# A minibinder along the strand edge of a PqqD family protein

The surface in question had an exposed β-strand edge at its centre, with the face of a small sheet on one side and a group of helices on the other. It belonged to a PqqD family protein from Micromonosporaceae, possibly one domain of a longer chain, and a 63-residue minibinder covered it.

Target sequence: MTGAAEPVYRVAPAGTAWRRAGDEIVVLDTTSSVYFGLDRSGALLWTRLVDGATSTELVAALTADTPVPAERAVADVRRFLDALLHHGLIQST

Starting binder: SINMYMIIYDPKENKVKIKNITKDKYSEAEDVEVKGDYLYFKWKGKKYAIFKDKEIGLYFSIQ

Here is the predicted structure of the unmutated complex.
């Protein structure tokens, strides 16, 4: 019944810099010199990812901030995590 | 929804393209200018400035 723990996702410790601008965040991949922008919802989740978070925790944070149907929040978080992973901005442990 | 953007500067054409990664959509910024160490552009009615030549992007102005 107790299966494997959910992956914990965390901002990549090397090669990633970021700075808040209002309710948005700008992220720089210092290896490639590529800039990324995160809107208000992305910035909210990013601040959790700085400290480490599971997908379930991110969904809870998103729905607490923005009242959307649960299945939509799950899909949005998954797509966001996939994008961050694809671009090497976060890692899982 | 969550929007994540990639900011792409083409120095050859002096253009800034914005890719919405989570929705796989592209748009182009306006008023692109490189001045000193900064790249300036306007996008969706807001003005941005990012530091061109440093590994750590310092300034992202949302005006």
């Amino acid at each position: 019944m107790t299966g494997a723990a959910e992956p914990v996702y965390r901002v990549a410790p090397a090669g990633t810099a970021w700075r808040r601008a209002g309710d948005e965040i700008v992220v720089l991949d210092t290896t490639s010199s590529v800039y990324f922008g995160l809107d208000r919802s992305g910035a909210l989740l990013w601040t959790r990812l700085v400290d480490g978070a599971t997908s379930t925790e991110l969904v809870a944070a998103l729905t607490a901030d923005t009242p959307v149907p649960a299945e939509r929040a799950v899909a949005d978080v998954r797509r966001f995590l996939d994008a961050l992973l694809h671009h090497g901005l976060i890692q899982s442990t | 929804s969550i929007n994540m953007y990639m900011i792409i500067y083409d120095p050859k054409e002096n253009k800034v393209k914005i890719k919405n990664i989570t929705k796989d959509k592209y748009s182009e910024a306006e008023d692109v200018e490189v001045k000193g160490d900064y790249l300036y552009f306007k996008w969706k009615g807001k003005k941005y400035a990012i530091f061109k030549d440093k590994e750590i992007g310092l300034y992202f102005s949302i005006q």

All structures and outcomes here were computed, with each effect judged by comparing predicted interfaces, and nothing was measured. At each step a script mutated the incumbent, the best design so far, and the result was compared with it.

At the start, the binder's first strand paired with the target's edge, Y5 with target G37 and I7 with target Y35, while binder N3 hydrogen-bonded to target D39. Binder I2, M4, I21 and T22 faced the helices. The binder's sixth strand and the loop after it lay over the target's sheet, where binder K46 formed a salt bridge with target E24.

## The sheet face and the helical side

The first step, Y48T+E55R+F60H, was predicted to be harmful and was dropped. Binder F60, in the C-terminal loop, had rested on target A21 and V26, whereas the more polar histidine lay against target Y35 and made a backbone hydrogen bond to it. Binder I62 also left target A21, and the new T48 and R55 had no lasting contacts. Uncovering a nonpolar patch may have been the cost, though the three mutations could not be separated.

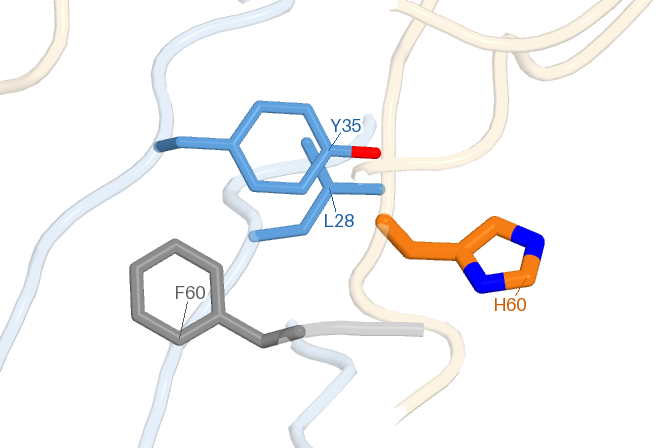
F60H near target L28 and Y35, with the old binder laid onto the new pose, the old side chain in gray, the new one in orange and target residues in blue. Only one of the repeated predictions is pictured each time, with dashes for its possible hydrogen bonds; the discussion ignores those that don't recur across predictions.

M4A was predicted to be helpful and became the incumbent. The methionine, on the binder's first strand, had reached target F36, L38 and L84, while alanine met only F80. Around it, however, binder I2 gained target V77, I21 gained A83 and T22 gained F80, although Y5 lost its packing against G37. The long side chain had probably been propping the binder away from the helices.

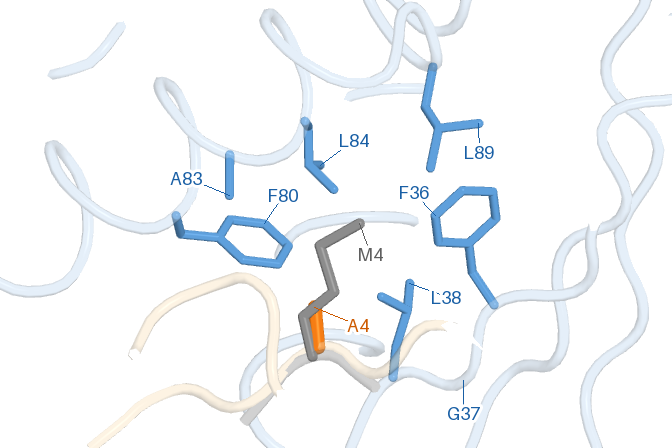
M4A among target F36, L38, F80, A83 and L84.

I2F+F51P+L58I was predicted to be very harmful and was discarded. At the binder's N-terminus, phenylalanine traded target V77 for L45, and neighbouring N3 no longer nestled against target D39. P51, in the sixth strand, kept the backbone hydrogen bond to target Y35, but I58 gave up all of leucine's contacts with target W18, R19, V26, L28 and Y35. Any of these could have contributed, including the poor fit of proline in a strand.

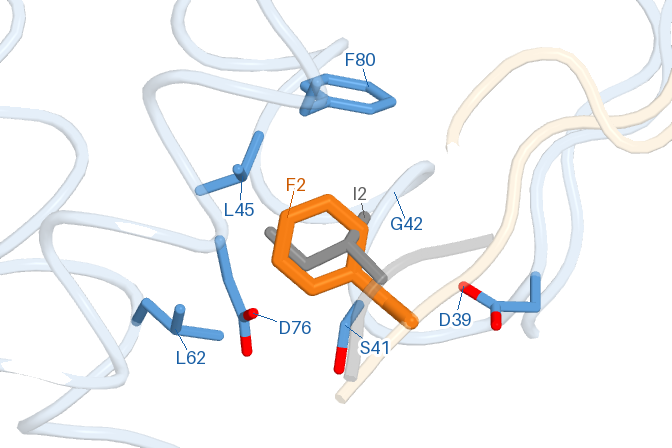
I2F beside target S41, L45, L62, D76 and F80.

The prediction for A4M+I7L+A29G+L58E was harmful, so the incumbent stayed. The restored methionine touched more of the target than alanine had, yet binder I2, I21 and T22 lost exactly the helix contacts they had gained with M4A, supporting the idea of a prop. Binder L7 also stopped packing against target Y35, and E58 held none of leucine's contacts. Position 29 was away from the interface.

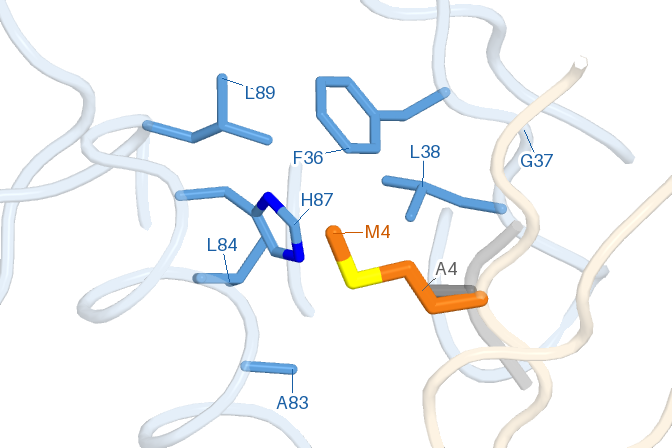
A4M near target F36, L38, A83 and L84.

## The strand edge and its flanking loops

M6K+K54G+L58P came out as helpful in the prediction and was carried forward. On the binder's first strand, lysine still lay across target V34 and F36, as its long hydrocarbon stem allows, but lost methionine's contact with H87. In the C-terminal loop, G54 only grazed target L28, S33 and Y35, and P58 only brushed R19. Thinner contacts did not explain the gain, which may have come from a change in loop shape. Evidently the design could do without the L58 contacts.

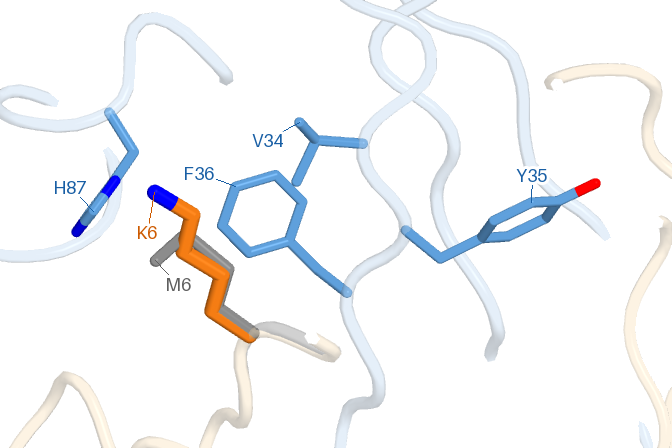
M6K next to target V34, Y35, F36 and H87.

I21V+T22S+I50Y+Y59E was predicted to be strongly harmful and was rejected. In the binder loop facing the helices, V21 still met target F36, A83 and H87, but S22 lost threonine's contact with F80. Over the sheet, Y50 added target V26 to its contact with Y35, and position 59 remained marginal. Trimming a methyl group from each of two adjacent loop residues may have loosened the fit, or the tyrosine may have been too bulky.

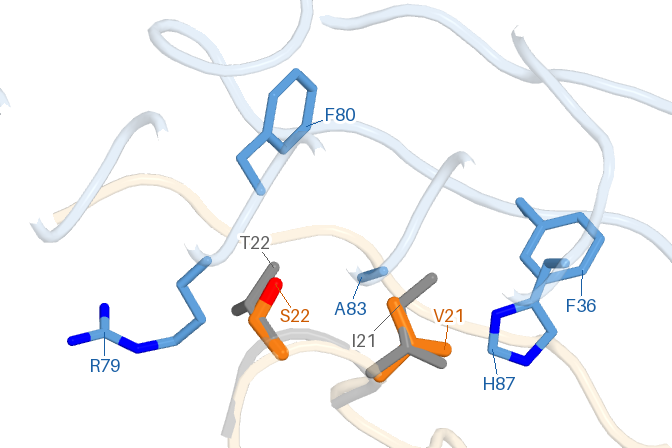
I21V and T22S facing target F36, R79, F80, A83 and H87.

Next came K25E+Y38L+W43F+I50L, which was predicted to be helpful and supplied the new incumbent. Only position 50 touched the target, and leucine sat against target Y35 as isoleucine had, while binder I2 lost target V77. The other mutations lay in the binder's third and fifth strands and might have acted through its fold. The contacts offered no clear explanation.

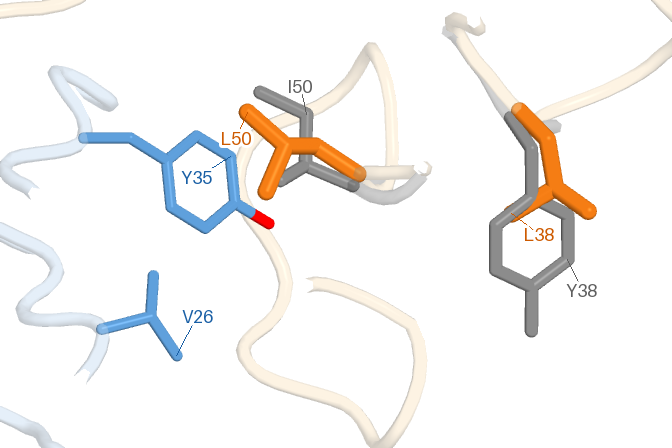
The binder mutations I50L and Y38L, with target V26 and Y35.

## The sheet face and its rim

I56Q was predicted to be harmless but no improvement, and it was not kept. The loop isoleucine had covered target A17, W18 and L28, and glutamine made no stable contact. Meanwhile binder P58 settled against target R19 and I2 regained V77. Either those gains compensated or this hydrophobic contact mattered less than it appeared to.

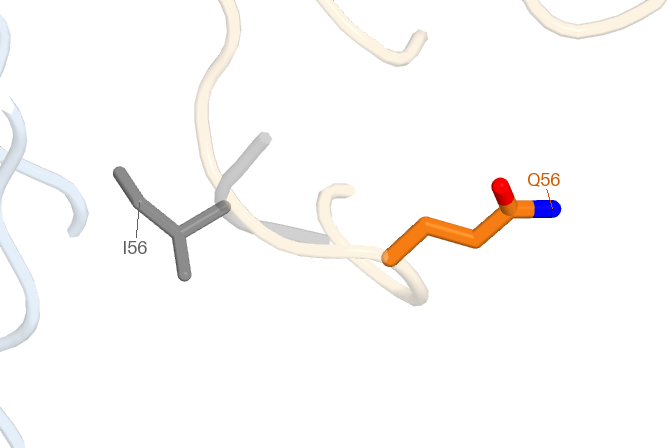
I56Q with the old binder laid onto the new pose and no target residue near enough to be drawn.

I21Y+K46P+F51V+I62L was predicted to be severely harmful and was abandoned. The variant could not be placed on the target with confidence, so its contacts could not be read. Tyrosine may have crowded the spot that binder I21 filled against target F36, A83 and H87. Proline at 46 removed the charge that paired with target E24 and could also have disturbed the sixth strand.

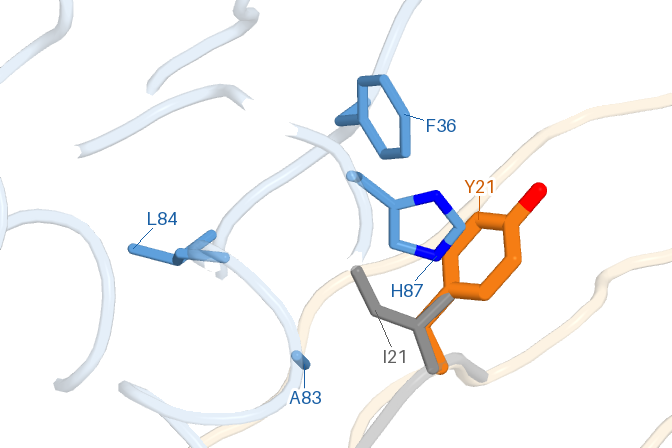
I21Y with target F36, A83, L84 and H87.

With G57Y, the predicted effect was neutral and the incumbent stood. The loop glycine had only skimmed target R19, and tyrosine found no steady partner, though binder I2 picked up target V77. A large ring apparently had room here but nothing to hold.

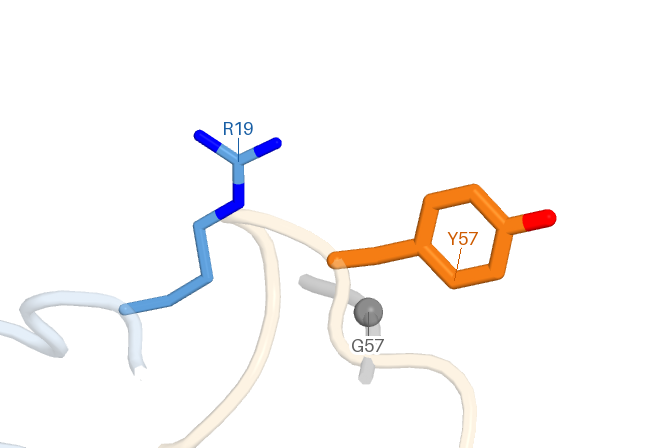
G57Y near target R19.

E55V was likewise predicted to be harmless, without earning a place. Both glutamate and valine made a backbone hydrogen bond to target Y35. A bond through the binder's main chain would be expected to survive such a change of side chain.

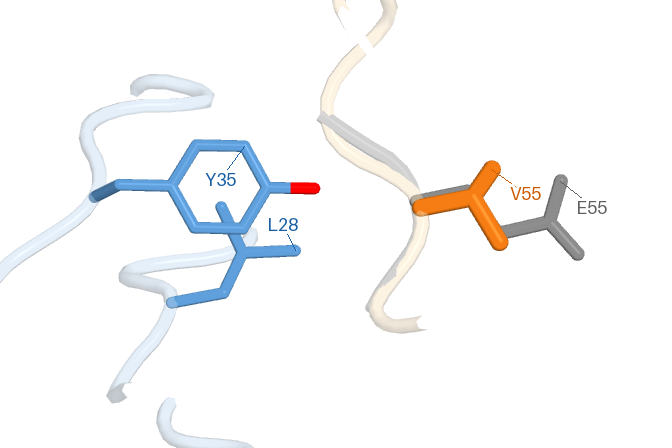
E55V beside target L28 and Y35.

For A29G+F51N+G57A, the prediction was again no real change, and none was retained. Binder N51 preserved the backbone hydrogen bond to target Y35, A57 stayed at the fringe of target R19, and G29 remained out of contact. The aromatic ring at 51 therefore seemed dispensable.

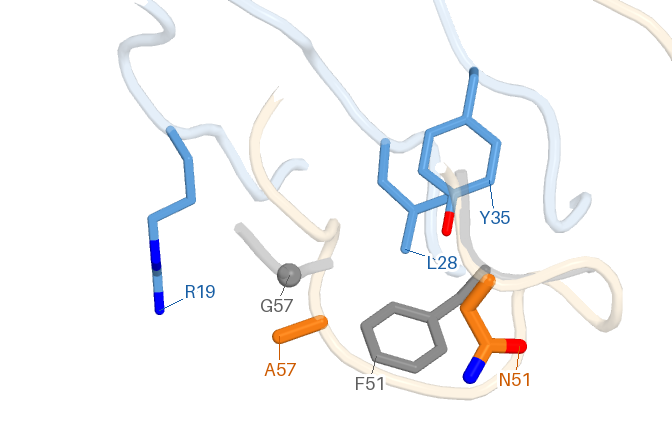
F51N and G57A with target R19, L28 and Y35.

## The paired strand and the N-terminus

The single mutation I7D was predicted to be very harmful and was rejected. Aspartate kept the main-chain pairing with target Y35 but lost isoleucine's side-chain contact with it. The likely cost was replacing a hydrophobic, strand-favouring residue with a short charged one beside an aromatic ring. Backbone pairing alone was not enough at this position.

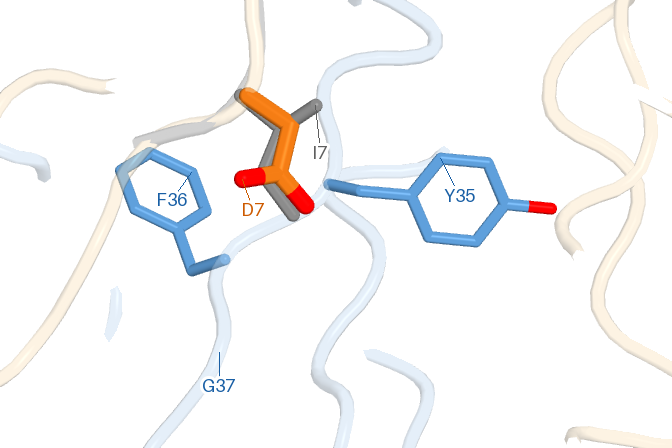
I7D alongside target Y35, F36 and G37.

I2L+E55H+P58G proved harmless in the prediction, with no gain to carry forward. Binder L2 added target L45 and V77 to the existing contacts with S41, D76 and F80, and A4 touched F80. H55 kept the backbone bond to target Y35, while G58 hardly reached R19. A longer list of contacts did not amount to a better design.

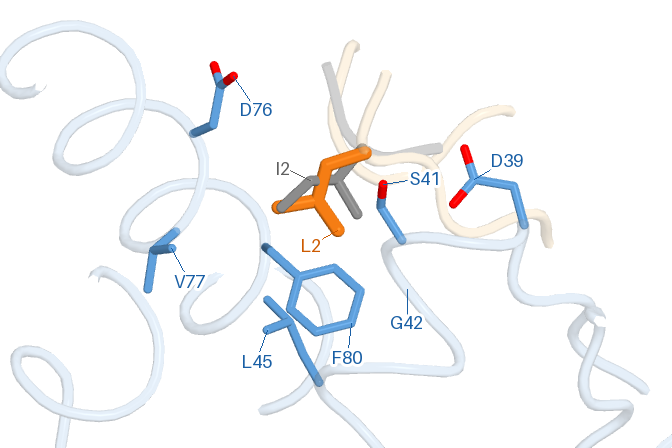
I2L among target S41, L45, D76, V77 and F80.

N3V was predicted to be harmful and was set aside. Valine kept the backbone hydrogen bonds to target D39 but could not replace the one made by the asparagine side chain. New contacts from binder I2, A4 and Y59, with target V77, F80 and V26 respectively, did not compensate. The target's carboxylate appeared to want a hydrogen-bond donor here.

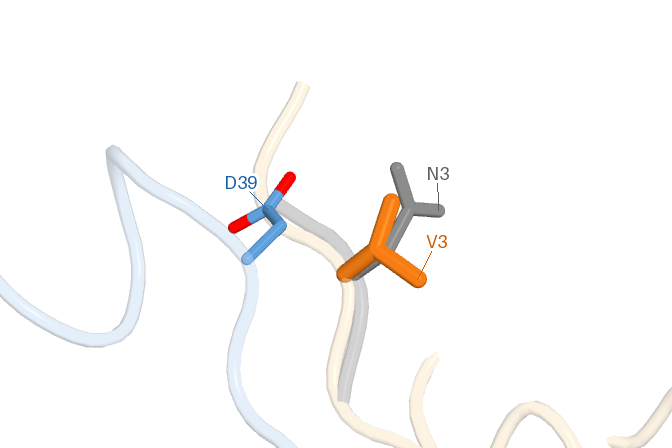
N3V next to target D39.

## The acidic residues and the hydrophobic patches

A harmful effect was predicted for K46V+L50V+I62H, and it was dropped. Binder V46 could not form the salt bridge with target E24, and H62 lost isoleucine's contact with that same residue. The smaller V50 still touched target Y35. Releasing E24 from both partners was a plausible cause, although neither loss was tested alone.

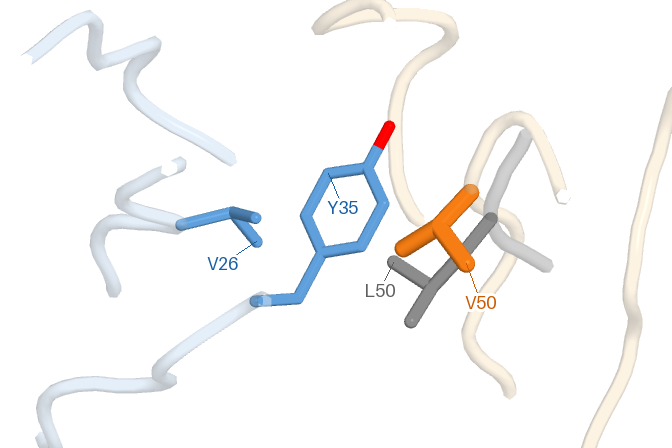
L50V near target V26 and Y35.

N3E+K46Q+L50M+F60W was also predicted to be harmful, leaving the incumbent in place. Like valine, binder E3 lacked the side-chain hydrogen bond to target D39, and it put a negative charge beside another. Neutral Q46 lost the salt bridge to target E24. Binder M50 stayed on target Y35, and W60 shifted from target A21 to V26. The two lost polar interactions were the likeliest explanation.

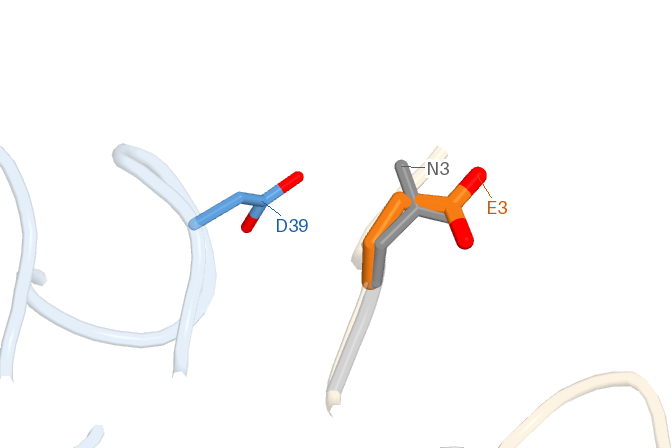
N3E beside target D39.

I7L+N20D+I21V+F60K was predicted to be highly harmful and was not adopted. Binder L7 kept both its pairing and its side-chain contact with target Y35 this time, and D20 made no steady contact. V21 lost target F36, however, and the charged K60 scarcely reached target A21. Poorer cover on both hydrophobic patches may have added up.

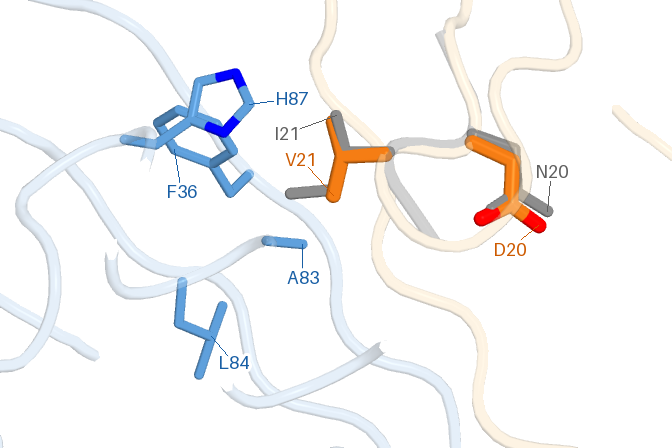
I21V and N20D with target F36, A83, L84 and H87.

## The whole interface

The best design was the incumbent from the seventh step, carrying M4A+M6K+K25E+Y38L+W43F+I50L+K54G+L58P. It was predicted to be far better than the starting binder, with a confidently modelled interface, though whether it really binds remained unknown.

Final binder: SINAYKIIYDPKENKVKIKNITKDEYSEAEDVEVKGDLLYFKFKGKKYALFKDGEIGPYFSIQ

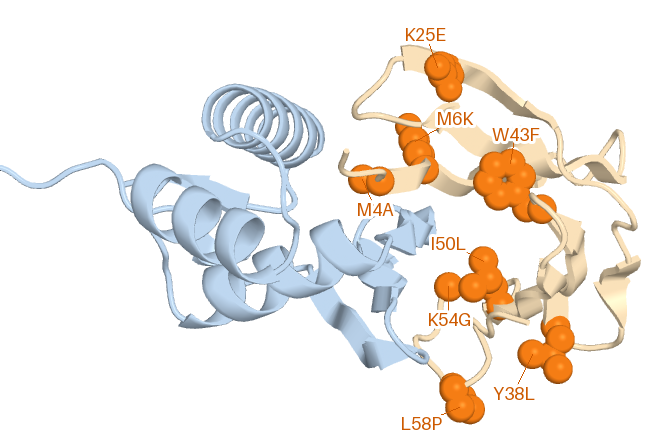
The whole final complex, with the target in pale blue, the binder in pale orange and the side chains that differ from the start as orange spheres.

## What this target wanted

The predictions favoured a binder strand paired with target Y35 and G37, and single mutations gave the clearest evidence about its side chains. Binder position 7 suited isoleucine against target Y35, with aspartate the thing to avoid. Position 3 suited a donor such as asparagine for target D39. Position 4 did better with alanine than methionine, apparently because a small residue let binder positions 2, 21 and 22 approach the helices.

Combined mutations gave weaker support for isoleucine at binder position 21 against target F36, A83 and H87, lysine at 46 for target E24, and phenylalanine at 60 over target A21. Every variant that changed one of these fared worse, always alongside other mutations. Isoleucine or leucine served at positions 2 and 50.

Binder positions 51 and 55 bonded through the backbone and accepted different side chains, though proline in the sixth strand appeared only in much poorer designs. Loop positions 56 to 58 were also forgiving. Overall, the predictions favoured a close fit along the strand edge with partners for target D39 and E24, and gave little reward for extra bulk or extra contacts alone.